# Designing a minibinder against an ABM domain-containing protein

The starting design is a 92-residue minibinder that sits against an ABM domain-containing protein from a Chloroflexota bacterium, mainly through its second and fourth helices. Every structure and binding outcome here is computed, and none is measured.

Target sequence: MAIARQTVVRHLPGAAKKVEDVLDRLEAHYATFPGYMFGFRYQPTDDAGEMGRIALWRSLADADHAAQQTHTIALRAELNSLIHEKHIERVLEIRGKPQKLLGL

Starting design: QKYKASEIVKAIEKVGSSLAVQFLAWEIFEVVEESDFSDDDKKKIFTALVKAYKNVDKFDNKKAAIGSLKNQLKEYEDLEIARELIKELDKL

A model of the two together, with the target as the first chain:
């Protein structure tokens, strides 16, 4: 079953660009694994200190396998050095039907 | 099946943004997986999709975008065109 995985962080003052860089490197690393489908970074429009990413995976098992790799752990450690507290991870069940872009 | 390959190709050619092309790619591979397209039709669809990726001015995260497209094409690596397109993406 396809799932979405969300990462939420609050970056330290002055660290926003470094956090963006780590999140982008993490996403590129994930894109080398089976089951990674699509992802993006986001910024809340009303909270400059929060940043996040959402990625779609074909299965929770694929997402978990990628998350357990040594390089993933190293990137998450780097991320945690740039943020208040720990990053938050959520696995999201996708509900409803996405709007079709083909429009056919 | 509900879509003609030509309709999918036309939809791909209308997309100009990096985020939109990535969402469309996801939808297209779901449609192809659920449908009974010929190998020639798959060739047309996958070729158009890779061309659309090459025409995007800027990806926020090019490595992730290219990696995702390659992973999807690897499901079709029995087709020579999919293998050729993967090699083409390696050059980007």
């Amino acid at each position: 079953m396809a799932i979405a995985r969300q990462t939420v962080v609050r970056h330290l003052p002055g660290a926003a660009k470094k956090v963006e860089d780590v999140l982008d490197r993490l996403e590129a690393h994930y894109a080398t694994f089976p089951g990674y489908m699509f992802g993006f970074r986001y910024q809340p429009t009303d909270d400059a200190g929060e940043m996040g990413r959402i990625a779609l995976w074909r299965s929770l098992a694929d997402a978990d396998h990628a998350a357990q790799q040594t390089h993933t752990i190293a990137l998450r450690a780097e991320l945690n050095s740039l943020i208040h507290e720990k990053h938050i991870e959520r696995v999201l069940e996708i509900r409803g039907k996405p709007q079709k872009l083909l429009g056919l | 099946q509900k879509y003609k390959a030509s309709e999918i190709v036309k939809a791909i050619e209308k997309v100009g943004s990096s985020l939109a092309v990535q969402f469309l790619a996801w939808e297209i591979f779901e449609v192809v997986e659920e449908s009974d397209f010929s190998d020639d039709d798959k060739k047309k669809i996958f070729t158009a999709l890779v061309k659309a990726y090459k025409n995007v001015d800027k990806f926020d995260n090019k490595k992730a975008a290219i990696g995702s497209l390659k992973n999807q094409l690897k499901e079709y690596e029995d087709l020579e065109i999919a293998r050729e397109l993967i090699k083409e993406l390696d050059k980007l």

Binder helix 2 lies across target strand residues Met37, Phe38 and Phe40 and reaches the target's tail, Lys100 to Leu104, which helix 1 also touches. Helix 4 and the preceding loop follow the target helix from Asp24 to Ala31, then meet target Arg58.

Each candidate mutates the binder and is compared with the incumbent, the best design so far.

## The edges and the central strand

Problem: Glu7 rests on target Leu104, and Asn71 hydrogen-bonds to the backbone of target Ala31 and Phe33. Can we mutate glutamate 7 to arginine and asparagine 71 to tyrosine without losing binding?

Solution: No, predicted binding drops sharply. No reliable bound arrangement emerges, so the contacts cannot single out either mutation.

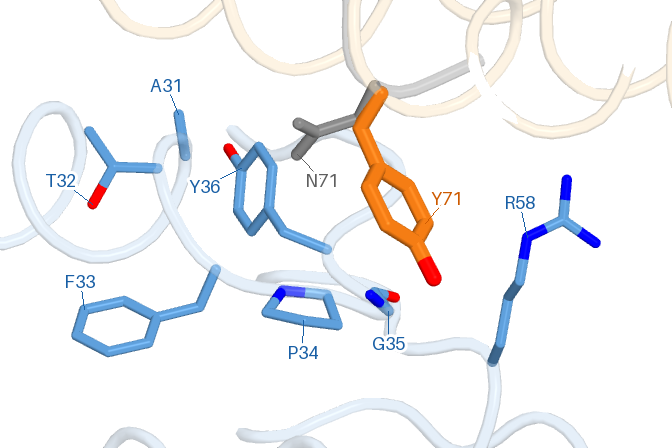
Asparagine 71 to tyrosine near target Ala31 and Phe33, with the old side chain gray, the new one orange and target residues blue. Only one of the repeated predictions is pictured each time, with dashes for its possible hydrogen bonds; some don't hold up in repeat predictions, and the text doesn't count them.

Problem: Ala11 touches target Leu102, and Gln72 hydrogen-bonds to target Arg58. After alanine 11 to threonine and glutamine 72 to arginine, does the binder attach better?

Solution: Yes, it is predicted to attach better, and both mutations carry forward. Thr11 stays on target Leu102, whose backbone gains a hydrogen bond with binder Tyr3, while packing on target Leu104 is lost. That bond may outweigh placing Arg72 beside the similarly charged target Arg58.

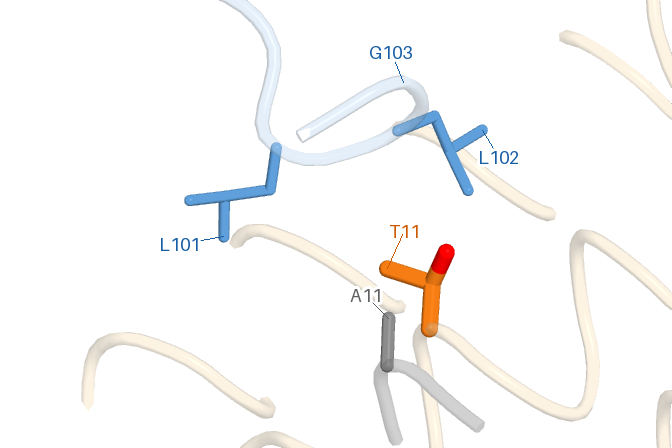
Alanine 11 to threonine beside target Leu101, Leu102 and Gly103.

Problem: Gln22 lies against target Phe38. Is glutamine 22 to glycine harmful or helpful?

Solution: Very harmful, by prediction, leaving the binder's placement uncertain. Glycine removes the side chain and may also loosen helix 2.

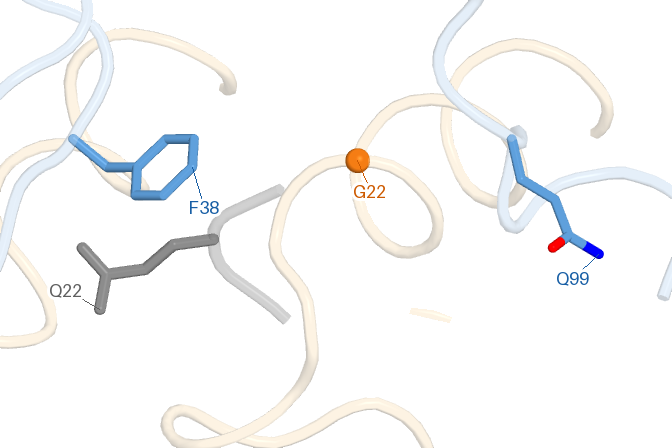
Glutamine 22 to glycine, overlaid on the earlier design's pose, near target Phe38 and Gln99.

Problem: Glu27 hydrogen-bonds to the backbone of target Leu101 and Leu102, while Gly67 grazes target Ala31. Do glutamate 27 to leucine and glycine 67 to phenylalanine make a poorer binder?

Solution: Yes, a far poorer one is predicted, with no dependable docking. Leucine's side chain cannot make those hydrogen bonds, though phenylalanine's bulk may also contribute.

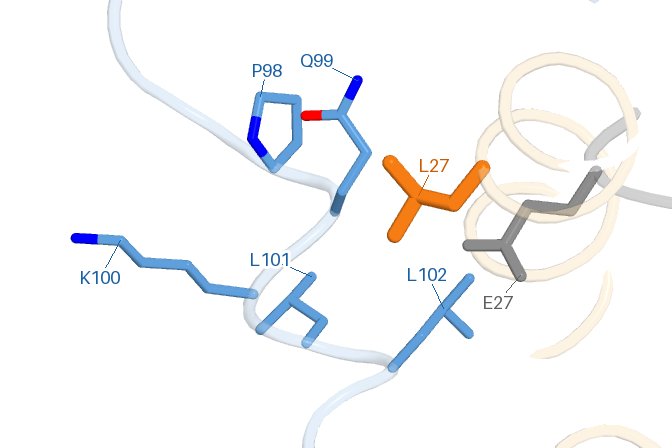
Glutamate 27 to leucine beside target Lys100, Leu101 and Leu102.

Problem: Arg72 sits near target Arg58, with which Glu75 forms a salt bridge. Are arginine 72 to aspartate and glutamate 75 to tyrosine likely to make the binder stickier?

Solution: No, it is expected to be less sticky. Asp72 takes over the salt bridge and Tyr75 leans on target Arg58. These contacts look reasonable and do not explain the decline.

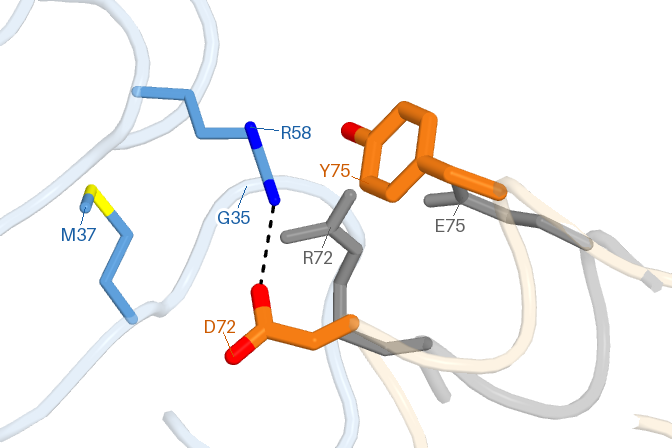
Arginine 72 to aspartate and glutamate 75 to tyrosine near target Met37 and Arg58.

Problem: Ile8 just reaches target Leu102, and Glu75 pairs with target Arg58. Would isoleucine 8 to tyrosine with glutamate 75 to aspartate improve on the incumbent?

Solution: No, it is a large predicted setback, without a trustworthy complex. Tyrosine may crowd the binder's fold, or aspartate may be too short for the salt bridge.

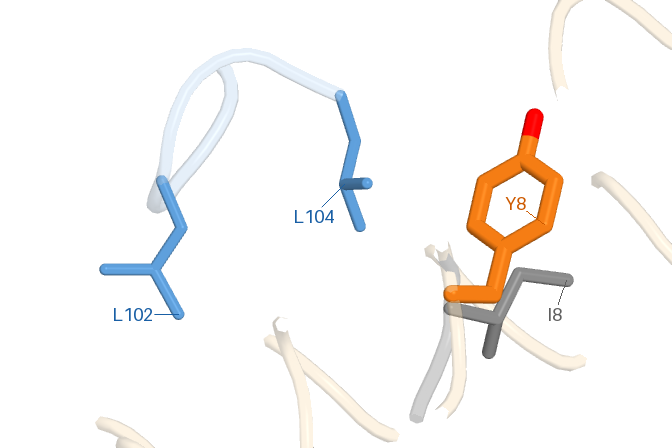
Isoleucine 8 to tyrosine near target Leu102 and Leu104.

## The target's helix and tail

Problem: Phe23 contacts target Phe38 and Leu101, and Asn71 bonds to the backbone of target Ala31 and Phe33. Can we order phenylalanine 23 to isoleucine with asparagine 71 to threonine without worrying about binding?

Solution: Yes, predicted binding improves, and this becomes the incumbent. Ile23 keeps the same hydrophobic partners, and Thr71 keeps the bond to target Ala31. Binder Trp26 gains contact with target Arg58, although Leu19 and Gln22 lose some strand packing. Compact side chains may fit better, but neither mutation is tested alone.

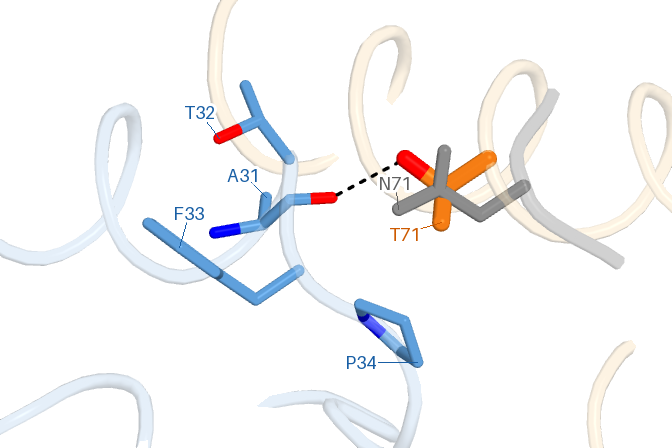
Asparagine 71 to threonine beside target Ala31, Thr32 and Phe33.

Problem: Tyr3 bonds to the backbone of target Leu102 and touches target Gly103, while Ile8 skims that leucine. Does the binder attach better after tyrosine 3 to tryptophan and isoleucine 8 to serine?

Solution: No, modelled attachment is much weaker, with no settled placement. Tryptophan lacks tyrosine's hydroxyl, and serine may weaken the binder's internal packing.

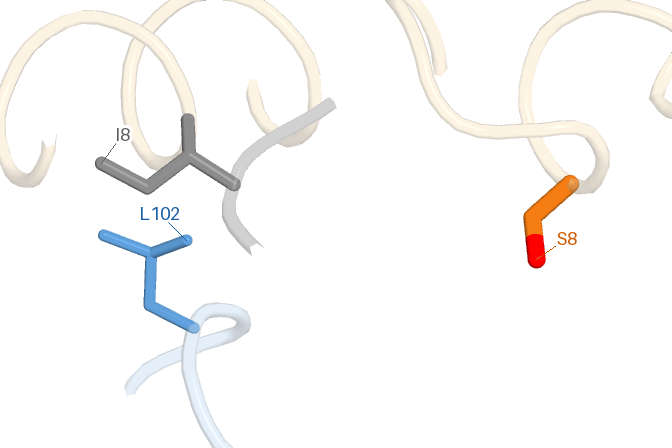
Isoleucine 8 to serine, overlaid on the earlier design's pose, near target Leu102.

Problem: Gly67 makes only glancing contact with target Ala31. Is glycine 67 to asparagine harmful or helpful?

Solution: Helpful, according to the prediction, and the mutation is kept. Asn67 hydrogen-bonds to the backbone of target Ala28 and nestles against target Ala31 and Thr32. It probably fills space that glycine leaves empty, with an amide suited to the exposed backbone.

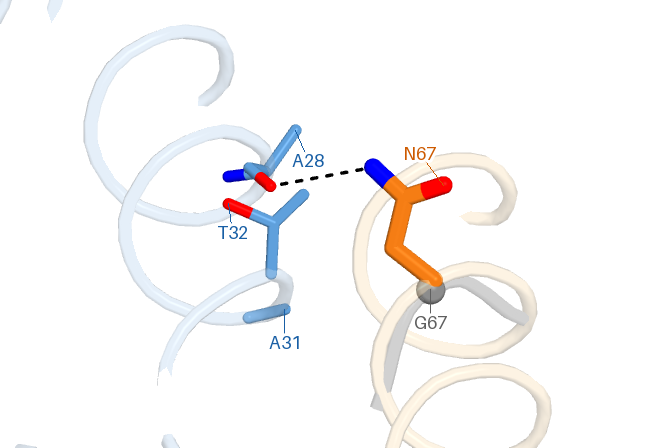
Glycine 67 to asparagine beside target Ala28, Ala31 and Thr32.

Problem: Glu27 holds the backbone of the target's tail, and Asp60 brushes target Asp24. Is the candidate with glutamate 27 to tyrosine and aspartate 60 to histidine a poorer binder than the incumbent?

Solution: Yes, its computed binding is far poorer. Neither new residue keeps a stable target contact. Losing the tail hydrogen bonds is a likely cause, despite a new salt bridge between binder Glu30 and target Arg58.

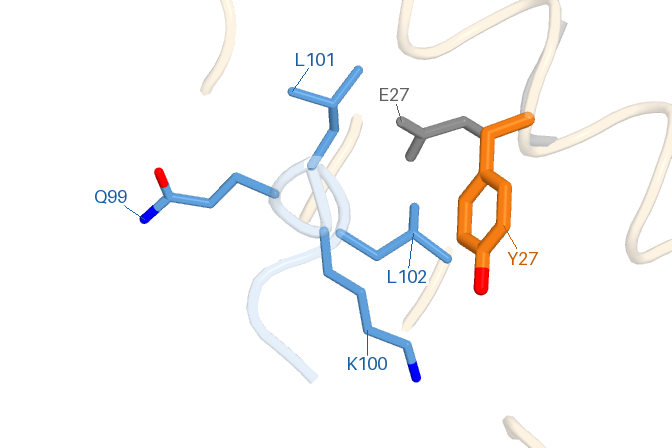
Glutamate 27 to tyrosine near target Lys100, Leu101 and Leu102.

Problem: Gln22 now only grazes target Phe38, while Leu24 presses against target Leu101 and Leu102. Will glutamine 22 to glycine and leucine 24 to glutamine make the binder stickier?

Solution: No, it is predicted to be much less sticky, and its position is unresolved. Gly22 is already damaging alone in an earlier design, so any added cost of polar Gln24 among leucines is uncertain.

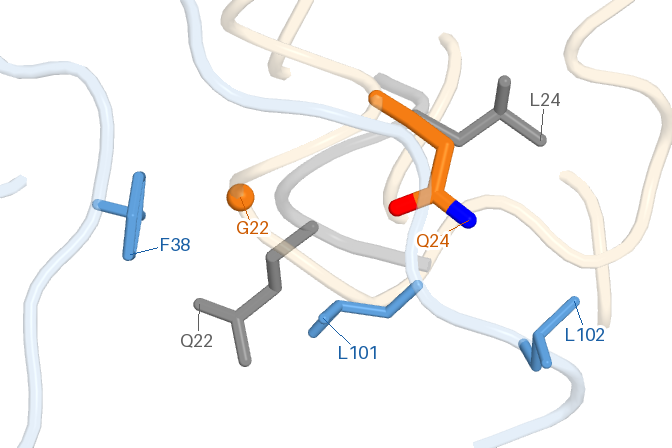
Glutamine 22 to glycine and leucine 24 to glutamine near target Phe38, Leu101 and Leu102.

## Along helix 4 and its preceding loop

Problem: Ser18 has no lasting target contact, and Lys63 lies on target Ala28. Would swapping in serine 18 to aspartate and lysine 63 to proline improve our hit?

Solution: Yes, it is a predicted improvement and the new incumbent. Asp18 stays off the target and Pro63 hardly meets target Ala28, but binder Asp60 gains a salt bridge to target Arg41, despite nearing the negative target Asp24. Proline near the start of helix 4 may help position that loop.

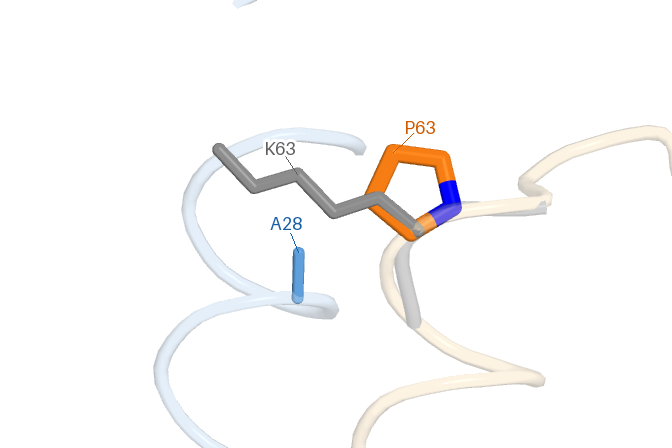
Lysine 63 to proline beside target Ala28.

Problem: Ile23 touches target Phe38 and Leu101, and Asn61 bonds to the backbone of target Asp24. Can we safely mutate isoleucine 23 to phenylalanine and asparagine 61 to isoleucine?

Solution: No, binding is expected to fall steeply. Phe23 keeps the same partners, but Ile61 disengages, and binder Leu19 and Val31 lose target contacts. Both the missing hydrogen bond and the larger ring could contribute.

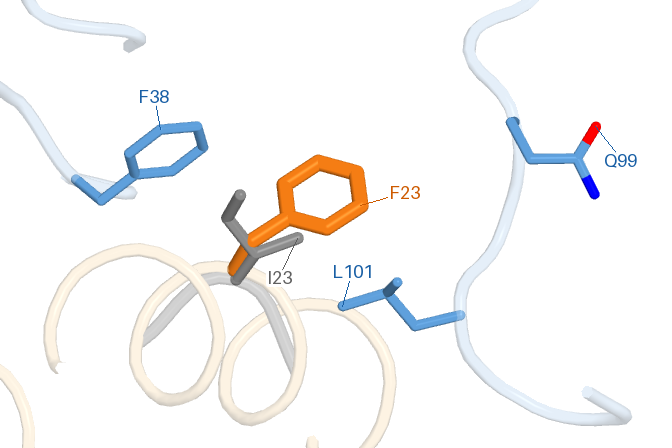
Isoleucine 23 to phenylalanine near target Phe38 and Leu101.

Problem: Thr71 hydrogen-bonds to the backbone of target Ala31. After threonine 71 to valine, does the binder attach better?

Solution: No, predicted attachment is about as before, so Thr71 stays. The similarly shaped valine trades the bond for packing against target Thr32, suggesting that size matters more here than the hydroxyl.

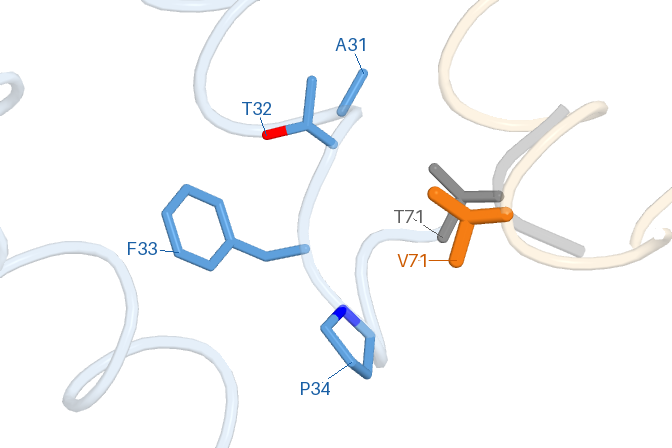
Threonine 71 to valine beside target Ala31 and Thr32.

Problem: Gln22 skims target Phe38, and Thr71 bonds to target Ala31. Is glutamine 22 to leucine with threonine 71 to leucine harmful or helpful?

Solution: Strongly harmful, as modelled. Leu22 meets target Phe38 and Leu71 meets target Phe33, while binder Leu19 loses target Phe38. The leucines may shift the binder's seating, but the contacts do not explain so large a loss.

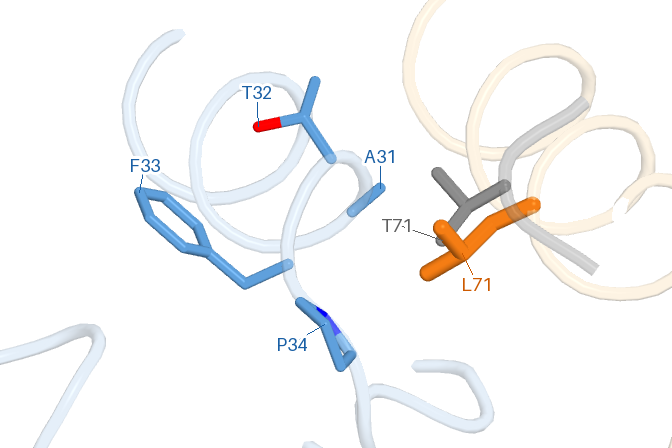
Threonine 71 to leucine near target Ala31 and Phe33.

## Across helices 2 and 4

Problem: Glu27 bonds to the target's tail, and Pro63 lightly touches target Ala28. Do glutamate 27 to proline and proline 63 to alanine give a poorer binder?

Solution: Yes, far poorer by prediction, with no convincing bound structure. Pro27 removes the carboxylate and probably distorts helix 2, and the effect of Ala63 cannot be separated.

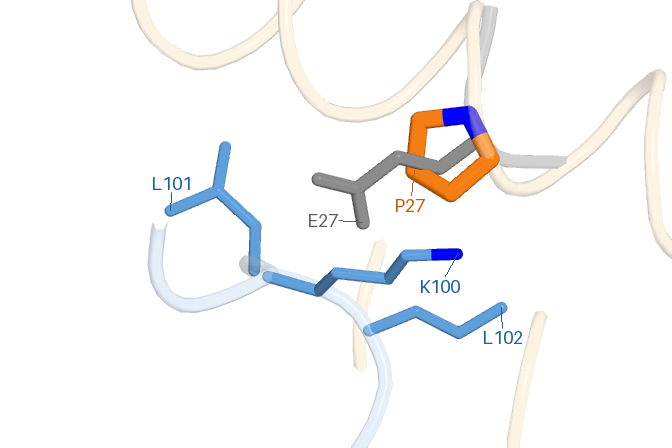
Glutamate 27 to proline, overlaid on the earlier design's pose, near target Leu101 and Leu102.

Problem: Leu24 rests on target Leu101 and Leu102, whose backbone Glu27 binds. Are leucine 24 to methionine and glutamate 27 to lysine likely to add stickiness?

Solution: No, computed binding is far weaker. Met24 retains only target Leu102, Lys27 merely brushes the tail, and binder Tyr3 loses its hydrogen bond. Lysine cannot accept bonds from backbone amides, which probably contributes.

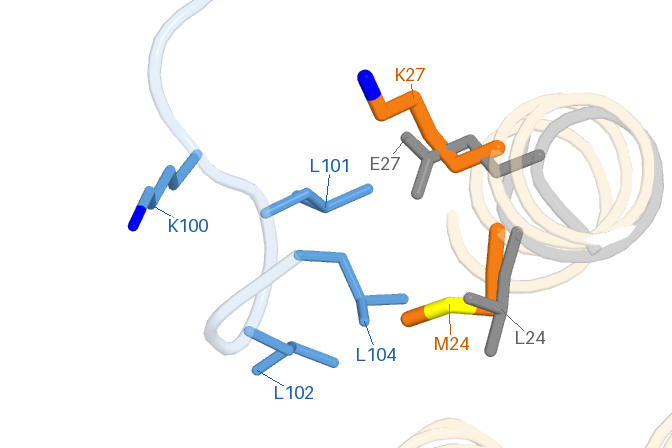
Leucine 24 to methionine and glutamate 27 to lysine near target Leu101, Leu102 and Leu104.

Problem: Glu33 forms a salt bridge with target Arg58, and Asn67 bonds to target Ala28. Would glutamate 33 to tyrosine with asparagine 67 to proline improve on the incumbent?

Solution: No, a major setback is predicted, with no clear binding arrangement. Neither interaction can persist, and proline may disrupt helix 4.

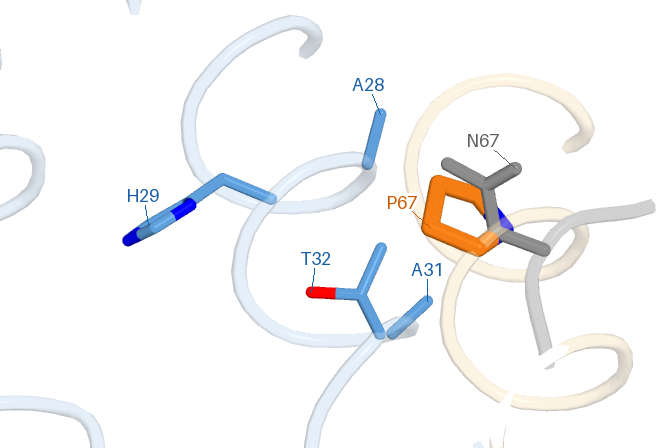
Asparagine 67 to proline, overlaid on the earlier design's pose, near target Ala28, Ala31 and Thr32.

Problem: Leu24 contacts target Leu101 and Leu102, and Asn67 bonds to the target helix. Can we order leucine 24 to phenylalanine with asparagine 67 to tyrosine and keep our binding?

Solution: No, predicted binding drops greatly. Both rings contact the target, but the bond to target Ala28 disappears, as does binder Tyr3's bond to target Leu102. Extra bulk seems a poor substitute for these hydrogen bonds.

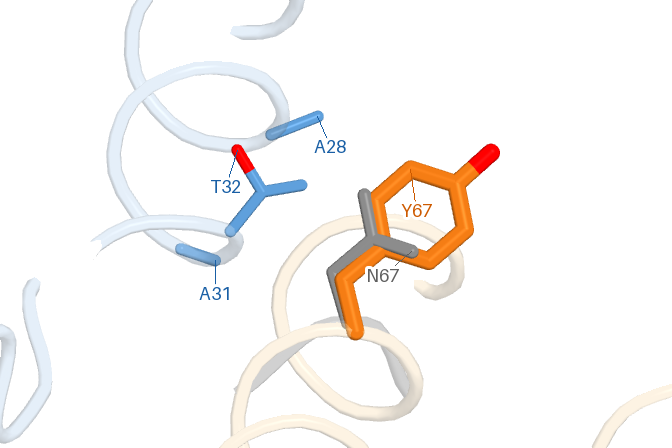
Asparagine 67 to tyrosine beside target Ala28, Ala31 and Thr32.

## The whole interface

The best design carries Thr11, Asp18, Ile23, Pro63, Asn67, Thr71 and Arg72. It is predicted to bind far better than the start, with a confidently modelled interface.

Final design: QKYKASEIVKTIEKVGSDLAVQILAWEIFEVVEESDFSDDDKKKIFTALVKAYKNVDKFDNKPAAINSLKTRLKEYEDLEIARELIKELDKL

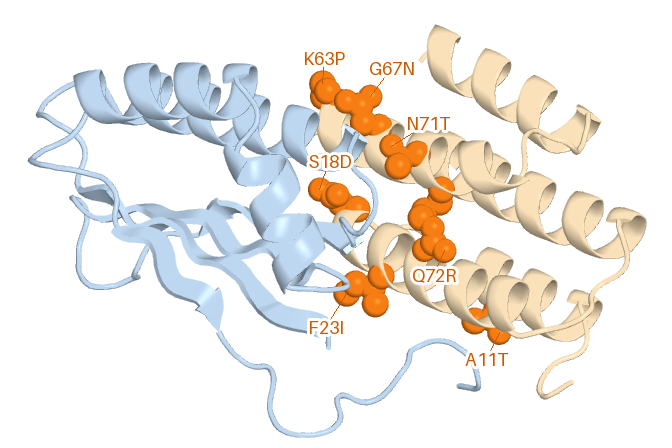
The final complex, with the target pale blue, the binder pale orange and side chains that differ from the start as orange spheres.

The predictions favor a binder that hydrogen-bonds to the target's backbone on both sides of a hydrophobic patch. Binder Tyr3 and Glu27 hold the tail, while Asn61 and Asn67 hold the helix. Only Asn67 has its benefit shown in isolation. Between them, binder Leu19, Ile23 and Leu24 cover target Phe38, Leu101 and Leu102, and binder Trp26 spans target Gly35 to Met37 and Arg58.

They also favor a compact threonine or valine at binder position 71. Binder Asp60 may help by pairing with target Arg41, whereas charge matching around target Arg58 is an unreliable guide. They disfavor glycine at binder position 22 and, on evidence from paired mutations only, replacing Glu27 or Ile8, placing proline at 67, or putting bulky side chains at 67 or 71.